Target, the sulfur carrier protein ThiS from Anaerovibrio: MEGCAVIINGVQEAAEGKSVAQVLQEKGIDLSNVAVERNGEIVPKRQYDSVILTAEDRLEIVSFVGGG

Starting antibody Fv: VH: EVQLVESGGGLVQPGGSLRLSCAASGFTLSNFRMNWVRQAPGKGLEWVGQIGYEVLGGTTHYAESVKGRFTISRDDSKNSLYLQMNSLKTEDTAVYYCARLHGTSPNDAYWGQGTTVTVSS VL: DIVMTQTPLSLSVTPGQPASISCKSSQSIKDKNGYTLLNWVLQKPGQSPQRLIYEVSKRDSGVPDRFSGSGSGTDFTLKISRVEAEDVGVYYCMQLLDISTFGQGTKLEIK

Here is the predicted structure of the unmutated complex.
């Protein structure tokens, strides 16, 4: 059943109302080597604490190589 | 409101060069994948190339028909996208659109009005 | 490159009648997260292109519900249940998996 959950890397999760920072912390993800895409837009790291996820948001947590 | 405004089109001879600009307003251009798409007179849409997210290195990709001749860049301080076109051929004659295509939400794809490039001897 | 093939390339329809446009991709356009990245774009005469449908079947706000998209795998369809005069233009399917490619376009005219 498709719901109003937040979708993270293609998986529905109960993350509505959480910040991007909270999601990353709960997943144990090191912030130094990832980028976060929300609905096709990169979320700047300075905004991780202030961007609050809403129902049907699509979050893609993207690893990258070579930057650190 | 989101806007994309292309400029820099004109008449140029084969073998010449031209630089197109796209001024973006209402969003931070470097946070999105941005595309150039063209349309030859009376023809369909043809993707030209893309520049990726700045944070992921701004990697560019090009259609085979323009690879090696066209270069996409952006200037974050001006929130602007550019298409440098070198070694122009008559088949490059088209309206060139700047476009934000990869939205996953309602009404989050945007096209500019286009700028016309004519390559003619 | 992923080739997108549209049929028909031209369609002449009596107002009020249905229309159907087929789009076939040369390979899967499903991303690693399971989304099928197929959009439908309309270019009305003298205008810039505009998106109608994204991710196979999702309508943008303001797009009438007489437009519907469907499909899976490599076969996709745009249907207009009742064509109106304002629907004239060229319809493109496009894929957005990594780079973008467009179908050839389908010109819709009113008989």
């Amino acid at each position: 059943m498709e719901g109003c959950a937040v979708i993270i890397n293609g998986v529905q999760e109960a993350a509505e109302g959480k910040s991007v920072a909270q999601v990353l912390q709960e997943k144990g993800i090191d912030l130094s080597n990832v980028a976060v895409e929300r609905n096709g837009e990169i979320v700047p790291k300075r905004q991780y604490d202030s961007v609050i996820l809403t129902a049907e948001d699509r979050l893609e947590i993207v690893s990258f190589v070579g930057g650190g | 409101e989101v806007q994309l405004v292309e400029s820099g089109g004109g008449l140029v001879q084969p073998g010449g060069s031209l630089r197109l600009s796209c001024a973006a307003s209402g969003f931070t251009l470097s946070n999105f994948r941005m595309n150039w798409v063209r349309q030859a007179p009376g023809k369909g849409l043809e993707w030209v190339g893309q520049i990726g997210y700045e944070v992921l290195g701004g990697t560019t990709h090009y259609a085979e028909s323009v690879k090696g001749r066209f270069t996409i860049s952006r200037d974050d301080s001006k929130n602007s996208l550019y298409l440098q076109m070198n070694s122009l051929k008559t088949e490059d004659t088209a309206v060139y659109y700047c476009a934000r295509l990869h939205g996953t939400s309602p009404n989050d794809a945007y096209w500019g009005q286009g700028t016309t490039v004519t390559v003619s001897s | 490159d992923i080739v997108m093939t549209q049929t028909p390339l031209s369609l002449s329809v009596t107002p009020g009648q249905p229309a159907s446009i087929s789009c076939k991709s040369s390979q899967s356009i499903k991303d690693k997260n399971g989304y099928t990245l197929l959009n439908w774009v309309l270019q009305k005469p003298g205008q810039s292109p505009q998106r109608l449908i994204y991710e196979v079947s999702k309508r943008d706000s303001g797009v009438p519900d007489r437009f519907s998209g469907s499909g899976s795998g490599t076969d996709f369809t745009l249907k207009i249940s009742r064509v109106e005069a304002e629907d004239v233009g060229v319809y493109y399917c496009m894929q957005l998996l990594d780079i973008s490619t467009f179908g050839q376009g389908t010109k819709l005219e009113i008989k």

The site comprises target strand residues Ile7, Ala35, Glu37, Arg58, Glu60 and Val62, loop residues Asn9, Gly10, Asn39 through Ile42, Pro44 and Phe64, and helical Arg46 and Gln47. Antibody residues carry H: (heavy) or L: (light) and are numbered sequentially along each chain; target residues have no prefix. All structures and outcomes here are computed, not measured in an experiment. Each design is made from, and compared with, the best so far, called the parent sequence.

Problem: What does H:Asn31→Ser do to complex formation?

Solution: Complex formation is predicted to be strongly disfavoured. In CDR-H1, H:Asn31 rests against Glu41 and Ile42 and shares a backbone hydrogen bond with Ile42. The serine variant cannot be placed reliably; its shorter side chain may supply too little packing.

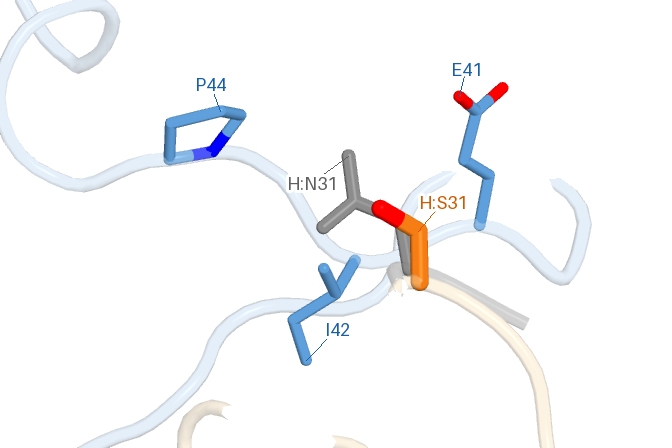
H:Asn31→Ser, with the old side chain gray, the new one orange, and target Glu41, Ile42 and Pro44 blue. The close-ups each come from a single predicted structure, whose polar contacts are dashed; only those that persist from model to model count as bonds in the text.

Problem: H:Leu56→Ile: keep or toss?

Solution: Toss; predicted binding worsens sharply. H:Leu56 in CDR-H2 lies against Phe64, whereas isoleucine yields no dependable complex. Both are hydrophobic, so the different branching is probably at fault.

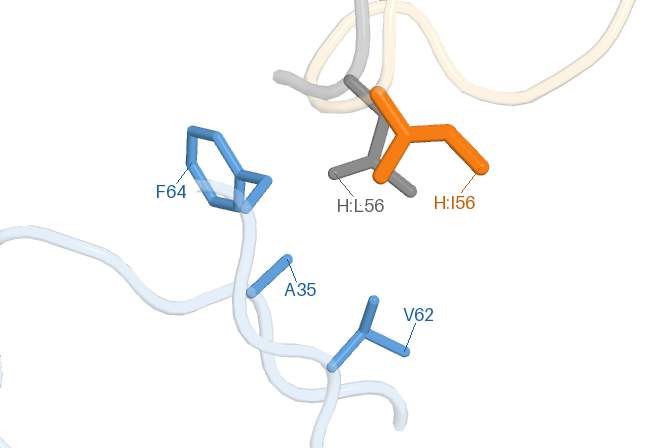
H:Leu56→Ile beside target Ala35, Val62 and Phe64.

Problem: How would H:Tyr53→Lys + L:Lys58→Gln change the interaction?

Solution: It is expected to weaken greatly. H:Tyr53 in CDR-H2 contacts Ile42 and hydrogen-bonds to Glu37 and the Gly40 backbone, while L:Lys58 in CDR-L2 sits near the similarly charged Arg58. The variant's placement is uncertain. Losing the ring may outweigh any relief of repulsion, but the substitutions are not separated here.

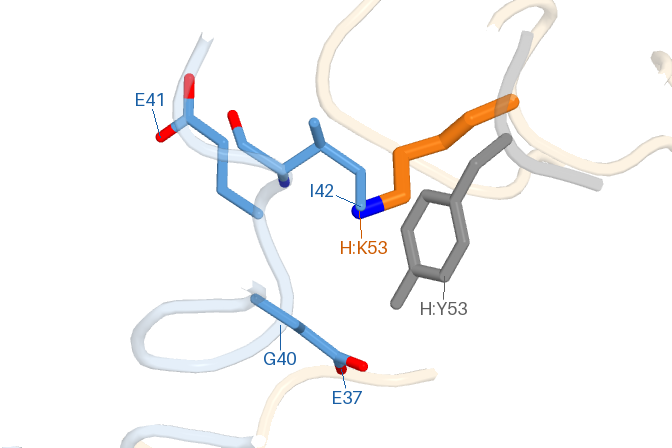
H:Tyr53→Lys overlaid on the parent pose, with target Glu37, Gly40 and Ile42.

Problem: Would L:Asn33→Leu make a stronger or weaker candidate?

Solution: Much weaker, by prediction. L:Asn33 in CDR-L1 touches Asn9 and Gly10 and hydrogen-bonds to Glu60. Leucine's side chain cannot make that bond, which may explain why no trustworthy arrangement emerges.

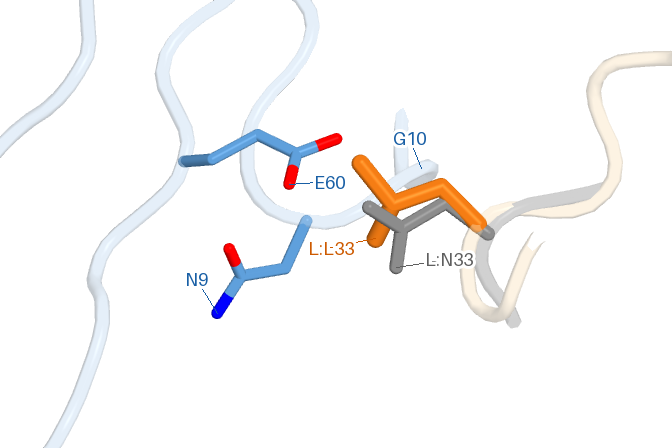
L:Asn33→Leu overlaid on the parent pose, with target Asn9, Gly10 and Glu60.

Problem: Is this binder improved by H:Asp108→Leu?

Solution: It appears so in the model, and this becomes the parent sequence. The CDR-H3 aspartate only grazes Asn39, while leucine settles against it, and H:Tyr53 gains packing with Gly40. The benefit could come from closer contact or from removing a negative charge near an acidic site.

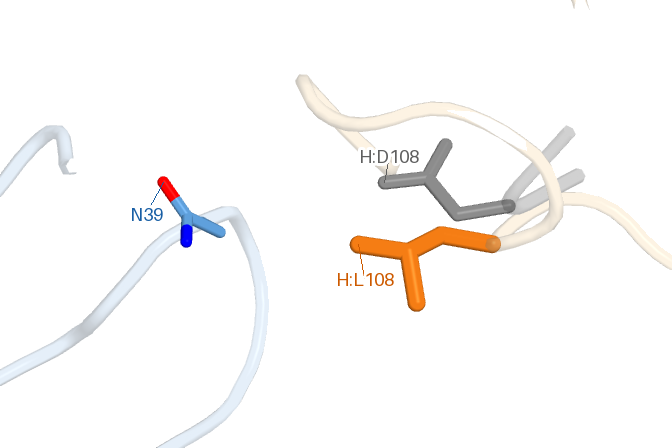
H:Asp108→Leu beside target Asn39.

Problem: What outcome do you predict for complex formation with H:Tyr53→His?

Solution: It is predicted to be strongly favoured, and the substitution is carried forward. Histidine preserves the hydrogen bonds to Glu37 and the Gly40 backbone, along with packing against Glu37 and Ile42. It gives up packing with Gly40, while H:Leu56 now reaches Ile42. The smaller ring may let the loop seat better, though these modest changes hardly explain so large a gain.

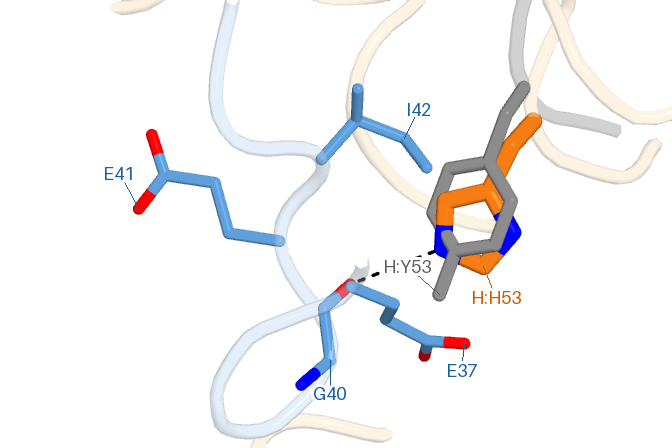
H:Tyr53→His among target Glu37, Gly40 and Ile42.

Problem: H:Gly103→Ala + L:Asn33→Asp: keep or toss?

Solution: Toss; computed binding is far worse. H:Gly103 in CDR-H3 skims Asn39, and L:Asn33 hydrogen-bonds to Glu60. The variant has no reliable binding geometry. Aspartate may repel Glu60, or alanine may strain the loop.

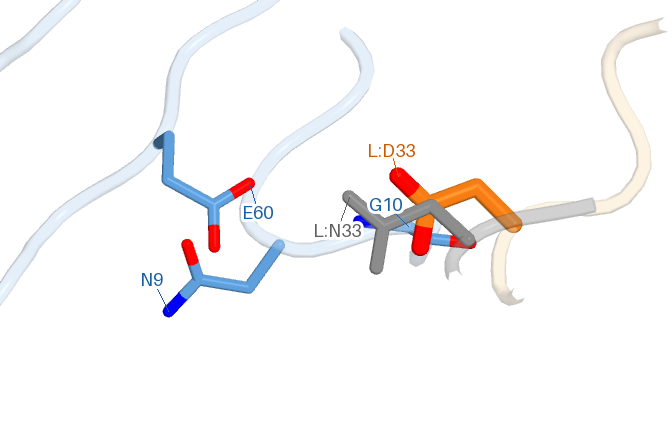
L:Asn33→Asp overlaid on the parent pose, with target Asn9, Gly10 and Glu60.

Problem: How would H:Leu56→Glu change the interaction?

Solution: The prediction is a severe weakening. Leucine now lies against Ile42, Val62 and Phe64, and with glutamate the complex cannot be modelled with confidence. Burying a carboxylate in this hydrophobic patch is probably costly.

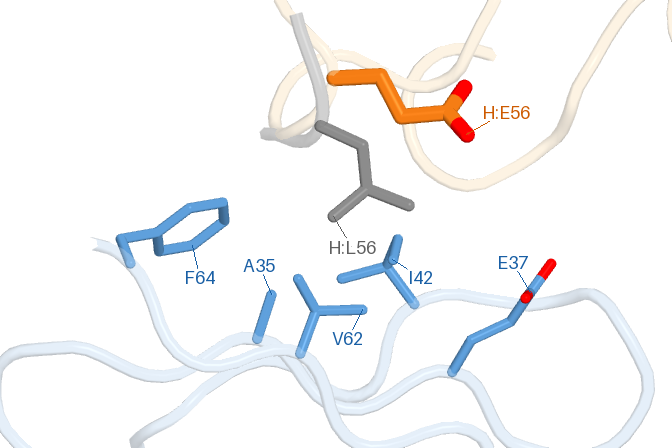
H:Leu56→Glu beside target Ile42, Val62 and Phe64.

Problem: Would H:Thr104→Val make a stronger or weaker candidate?

Solution: Neither; it is modelled as about equivalent, so threonine stays. This CDR-H3 position bonds to Asn39 backbone to backbone, which valine can do too. Added packing against Asn39 and Arg58 brings no evident benefit.

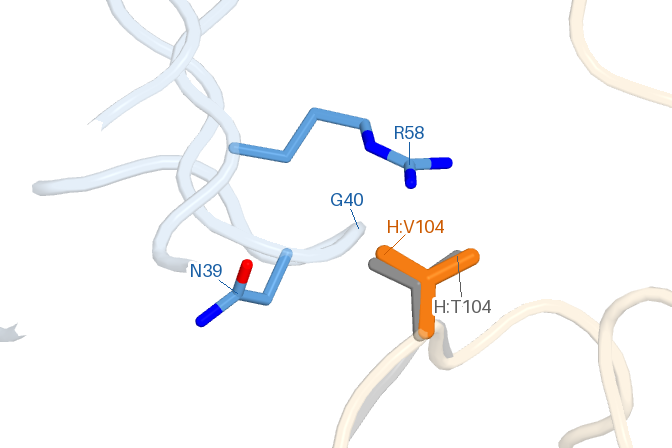
H:Thr104→Val near target Asn39, Gly40 and Arg58.

Problem: Is this binder improved by H:Gly103→Tyr + L:Asn33→Arg?

Solution: It appears not; predicted binding falls steeply. Tyrosine finds no lasting contact. Arginine touches Glu60 but lacks asparagine's hydrogen bond to it and the contact with Gly10. H:Thr104 also loses its backbone bond to Asn39, suggesting a disturbed CDR-H3, though either substitution could be responsible.

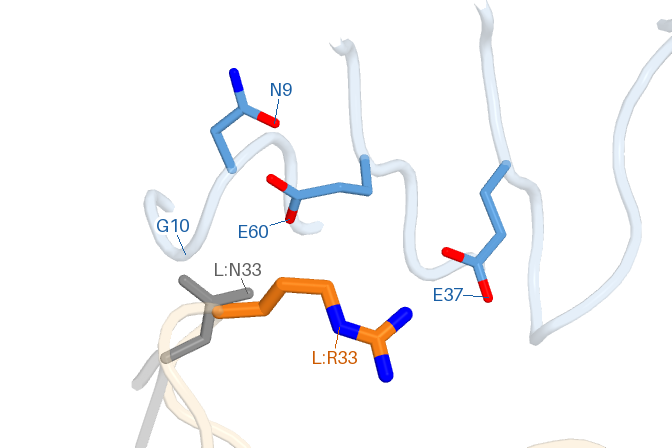
L:Asn33→Arg near target Asn9, Gly10, Glu37 and Glu60.

Problem: What does H:Leu56→Thr do to complex formation?

Solution: It is predicted to be disfavoured. Leucine's packing with Ile42, Val62 and Phe64 gives way to glancing contact with Ala35, Ile42 and Phe64. Threonine seems too short and polar for the patch, and a new contact between L:Asn33 and Asn9 does not compensate.

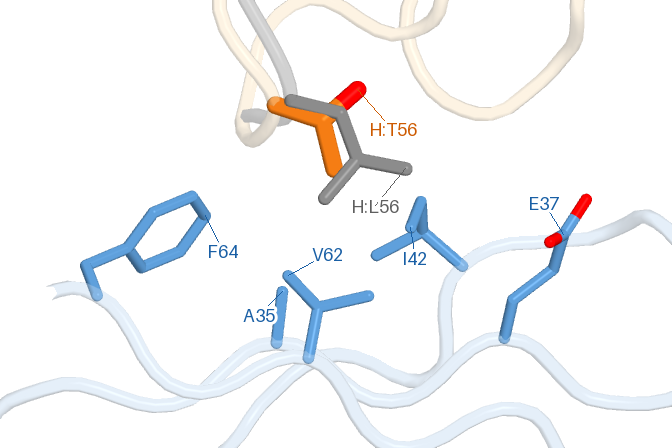
H:Leu56→Thr beside target Ala35, Ile42, Val62 and Phe64.

Problem: H:Asn31→Arg + L:Asn33→His: keep or toss?

Solution: Keep; predicted binding improves, and both enter the parent sequence. H:Arg31 retains the backbone bond and packing with Ile42, adding packing against Glu41 and Pro44 and a salt bridge to Glu41, although it approaches the positive Arg46. L:His33 maintains the Glu60 hydrogen bond and Gly10 contact and also touches Asn9. Either or both may supply the gain.

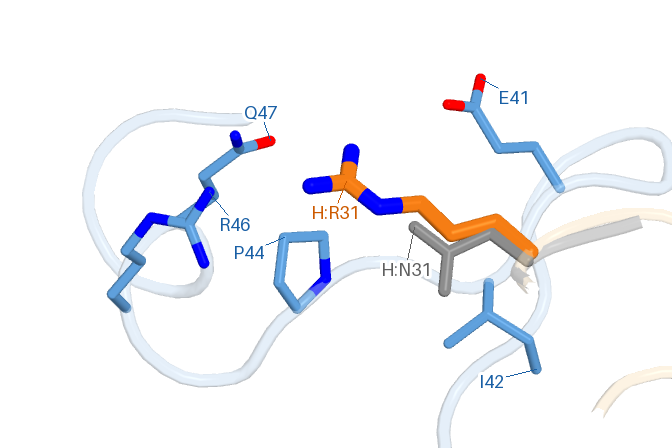
H:Asn31→Arg among target Glu41, Ile42, Pro44 and Arg46.

Problem: How would H:Leu108→Lys change the interaction?

Solution: Little change is expected, and leucine stays. Lysine loses the packing with Asn39, while H:Asn107 and L:His33 gain hydrogen bonds to the backbones of Asn39 and Asn9, respectively. These may compensate, or leucine's earlier benefit may have come mostly from removing aspartate.

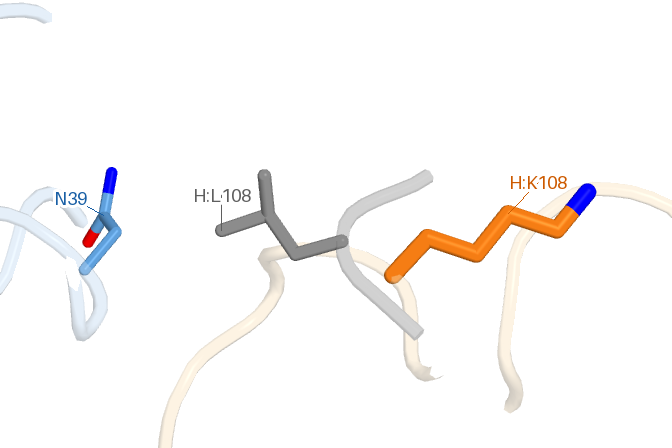
H:Leu108→Lys with target Asn39.

Problem: Would H:Val55→Phe + L:Lys32→Asn make a stronger or weaker candidate?

Solution: Far weaker, as modelled. H:Val55 in CDR-H2 contacts Ala35 and Ile42; phenylalanine trades Ile42 for Phe64, and neighbouring H:Leu56 loses Val62. In CDR-L1, asparagine forfeits the salt bridge from L:Lys32 to Glu60. Crowding and the lost charge pair are both plausible causes.

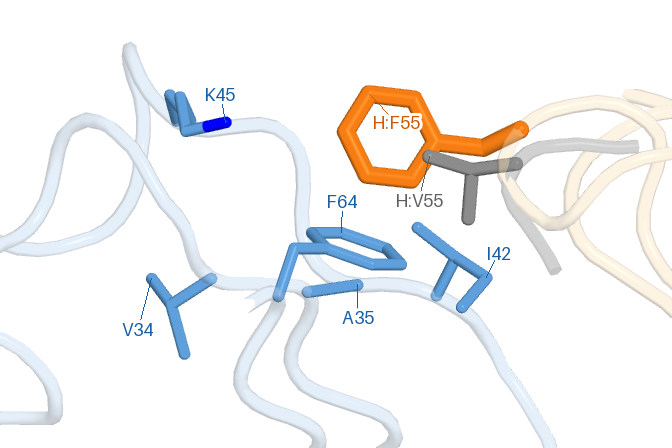
H:Val55→Phe near target Ala35, Ile42 and Phe64.

Problem: Is this binder improved by H:His53→Lys?

Solution: Apparently not; computed binding worsens greatly. Histidine fits against Glu37, Gly40 and Ile42, whereas lysine leaves the binding mode uncertain. A positive charge near Glu37 seems no replacement for a hydrogen-bonding ring, which tyrosine and histidine both offer.

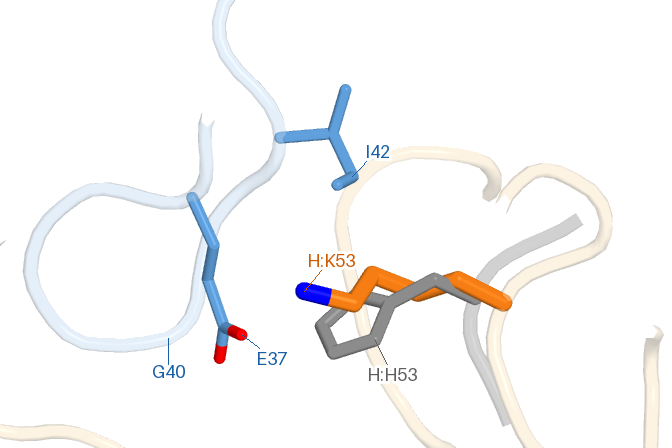
H:His53→Lys overlaid on the parent pose, with target Glu37, Gly40 and Ile42.

Problem: What outcome do you predict for complex formation with H:Leu108→His?

Solution: It is predicted to be essentially unaffected, so the parent sequence stands. Position H:108 and H:Ser105 lose their packing with Asn39, but H:Pro106 takes up contact with it and H:Asn107 bonds to its backbone. L:Lys32 loses its Glu60 salt bridge, while L:His33 bonds to the Asn9 backbone. The exchanges appear to balance.

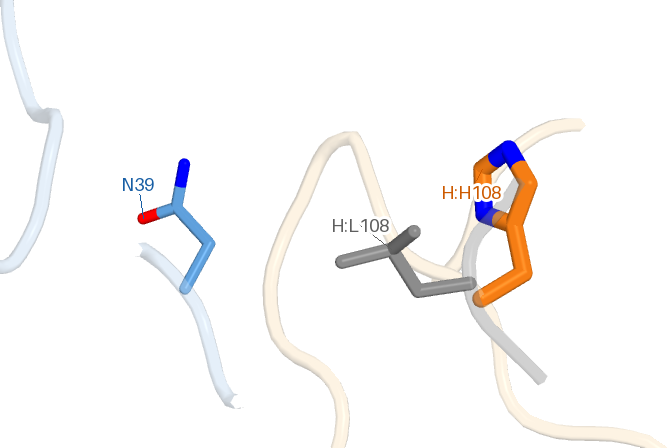
H:Leu108→His with target Asn39.

Problem: H:Phe32→Arg + L:His33→Arg: keep or toss?

Solution: Toss; predicted binding is much worse. In CDR-H1, H:Phe32 covers Gly40 and Glu41, but arginine keeps only Glu41. L:Arg33 leaves Gly10 to L:Tyr35, hydrogen-bonds to Asn9 and forms a salt bridge with Glu60. Meanwhile H:Arg31 loses its salt bridge to Glu41, and H:Ser105 and H:Leu108 come off Asn39. These losses may outweigh the gains, but cannot be assigned to either substitution alone.

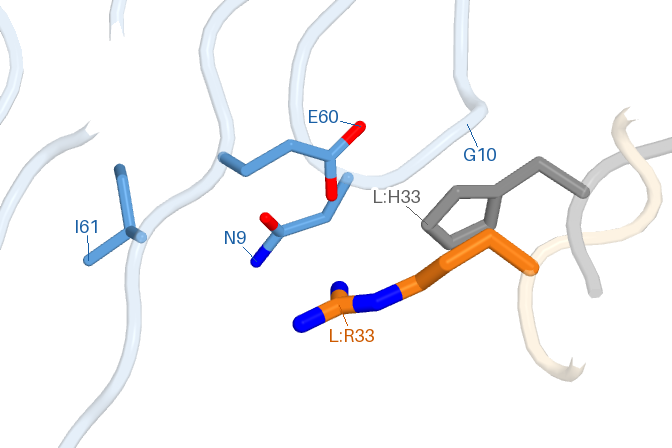
L:His33→Arg near target Asn9, Gly10 and Glu60.

The best design carries H:Asn31→Arg + H:Tyr53→His + H:Asp108→Leu + L:Asn33→His. Its interface is modelled with confidence, and it is predicted to bind far better than the starting antibody.

Final sequence: VH: EVQLVESGGGLVQPGGSLRLSCAASGFTLSRFRMNWVRQAPGKGLEWVGQIGHEVLGGTTHYAESVKGRFTISRDDSKNSLYLQMNSLKTEDTAVYYCARLHGTSPNLAYWGQGTTVTVSS VL: DIVMTQTPLSLSVTPGQPASISCKSSQSIKDKHGYTLLNWVLQKPGQSPQRLIYEVSKRDSGVPDRFSGSGSGTDFTLKISRVEAEDVGVYYCMQLLDISTFGQGTKLEIK

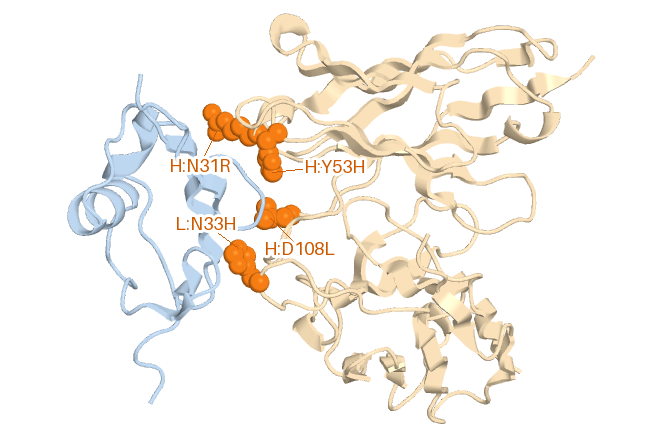
The final complex, with the target pale blue, the binder pale orange and side chains that differ from the start as orange spheres.

Against this target, the predictions favour a heavy chain fitted closely to the stretch from Glu37 to Ile42. H:53 needs a hydrogen-bonding ring, preferably histidine, and H:56 needs leucine against Ile42, Val62 and Phe64. Arginine at H:31, reaching Glu41, and histidine at L:33, bonding to Glu60, are favoured as a pair. Near Asn39 there is more latitude: H:104 accepts threonine or valine, and H:108 prefers leucine to aspartate, with lysine and histidine about as good as leucine.

The predictions argue against serine at H:31, lysine at H:53, isoleucine, threonine or glutamate at H:56, and leucine at L:33. On the less direct evidence of paired substitutions, they also favour keeping H:Phe32, H:Val55, H:Gly103 and L:Lys32, and avoiding aspartate or arginine at L:33. Although the site is rich in glutamate, added positive charge appears useful only where the existing packing and hydrogen bonds survive.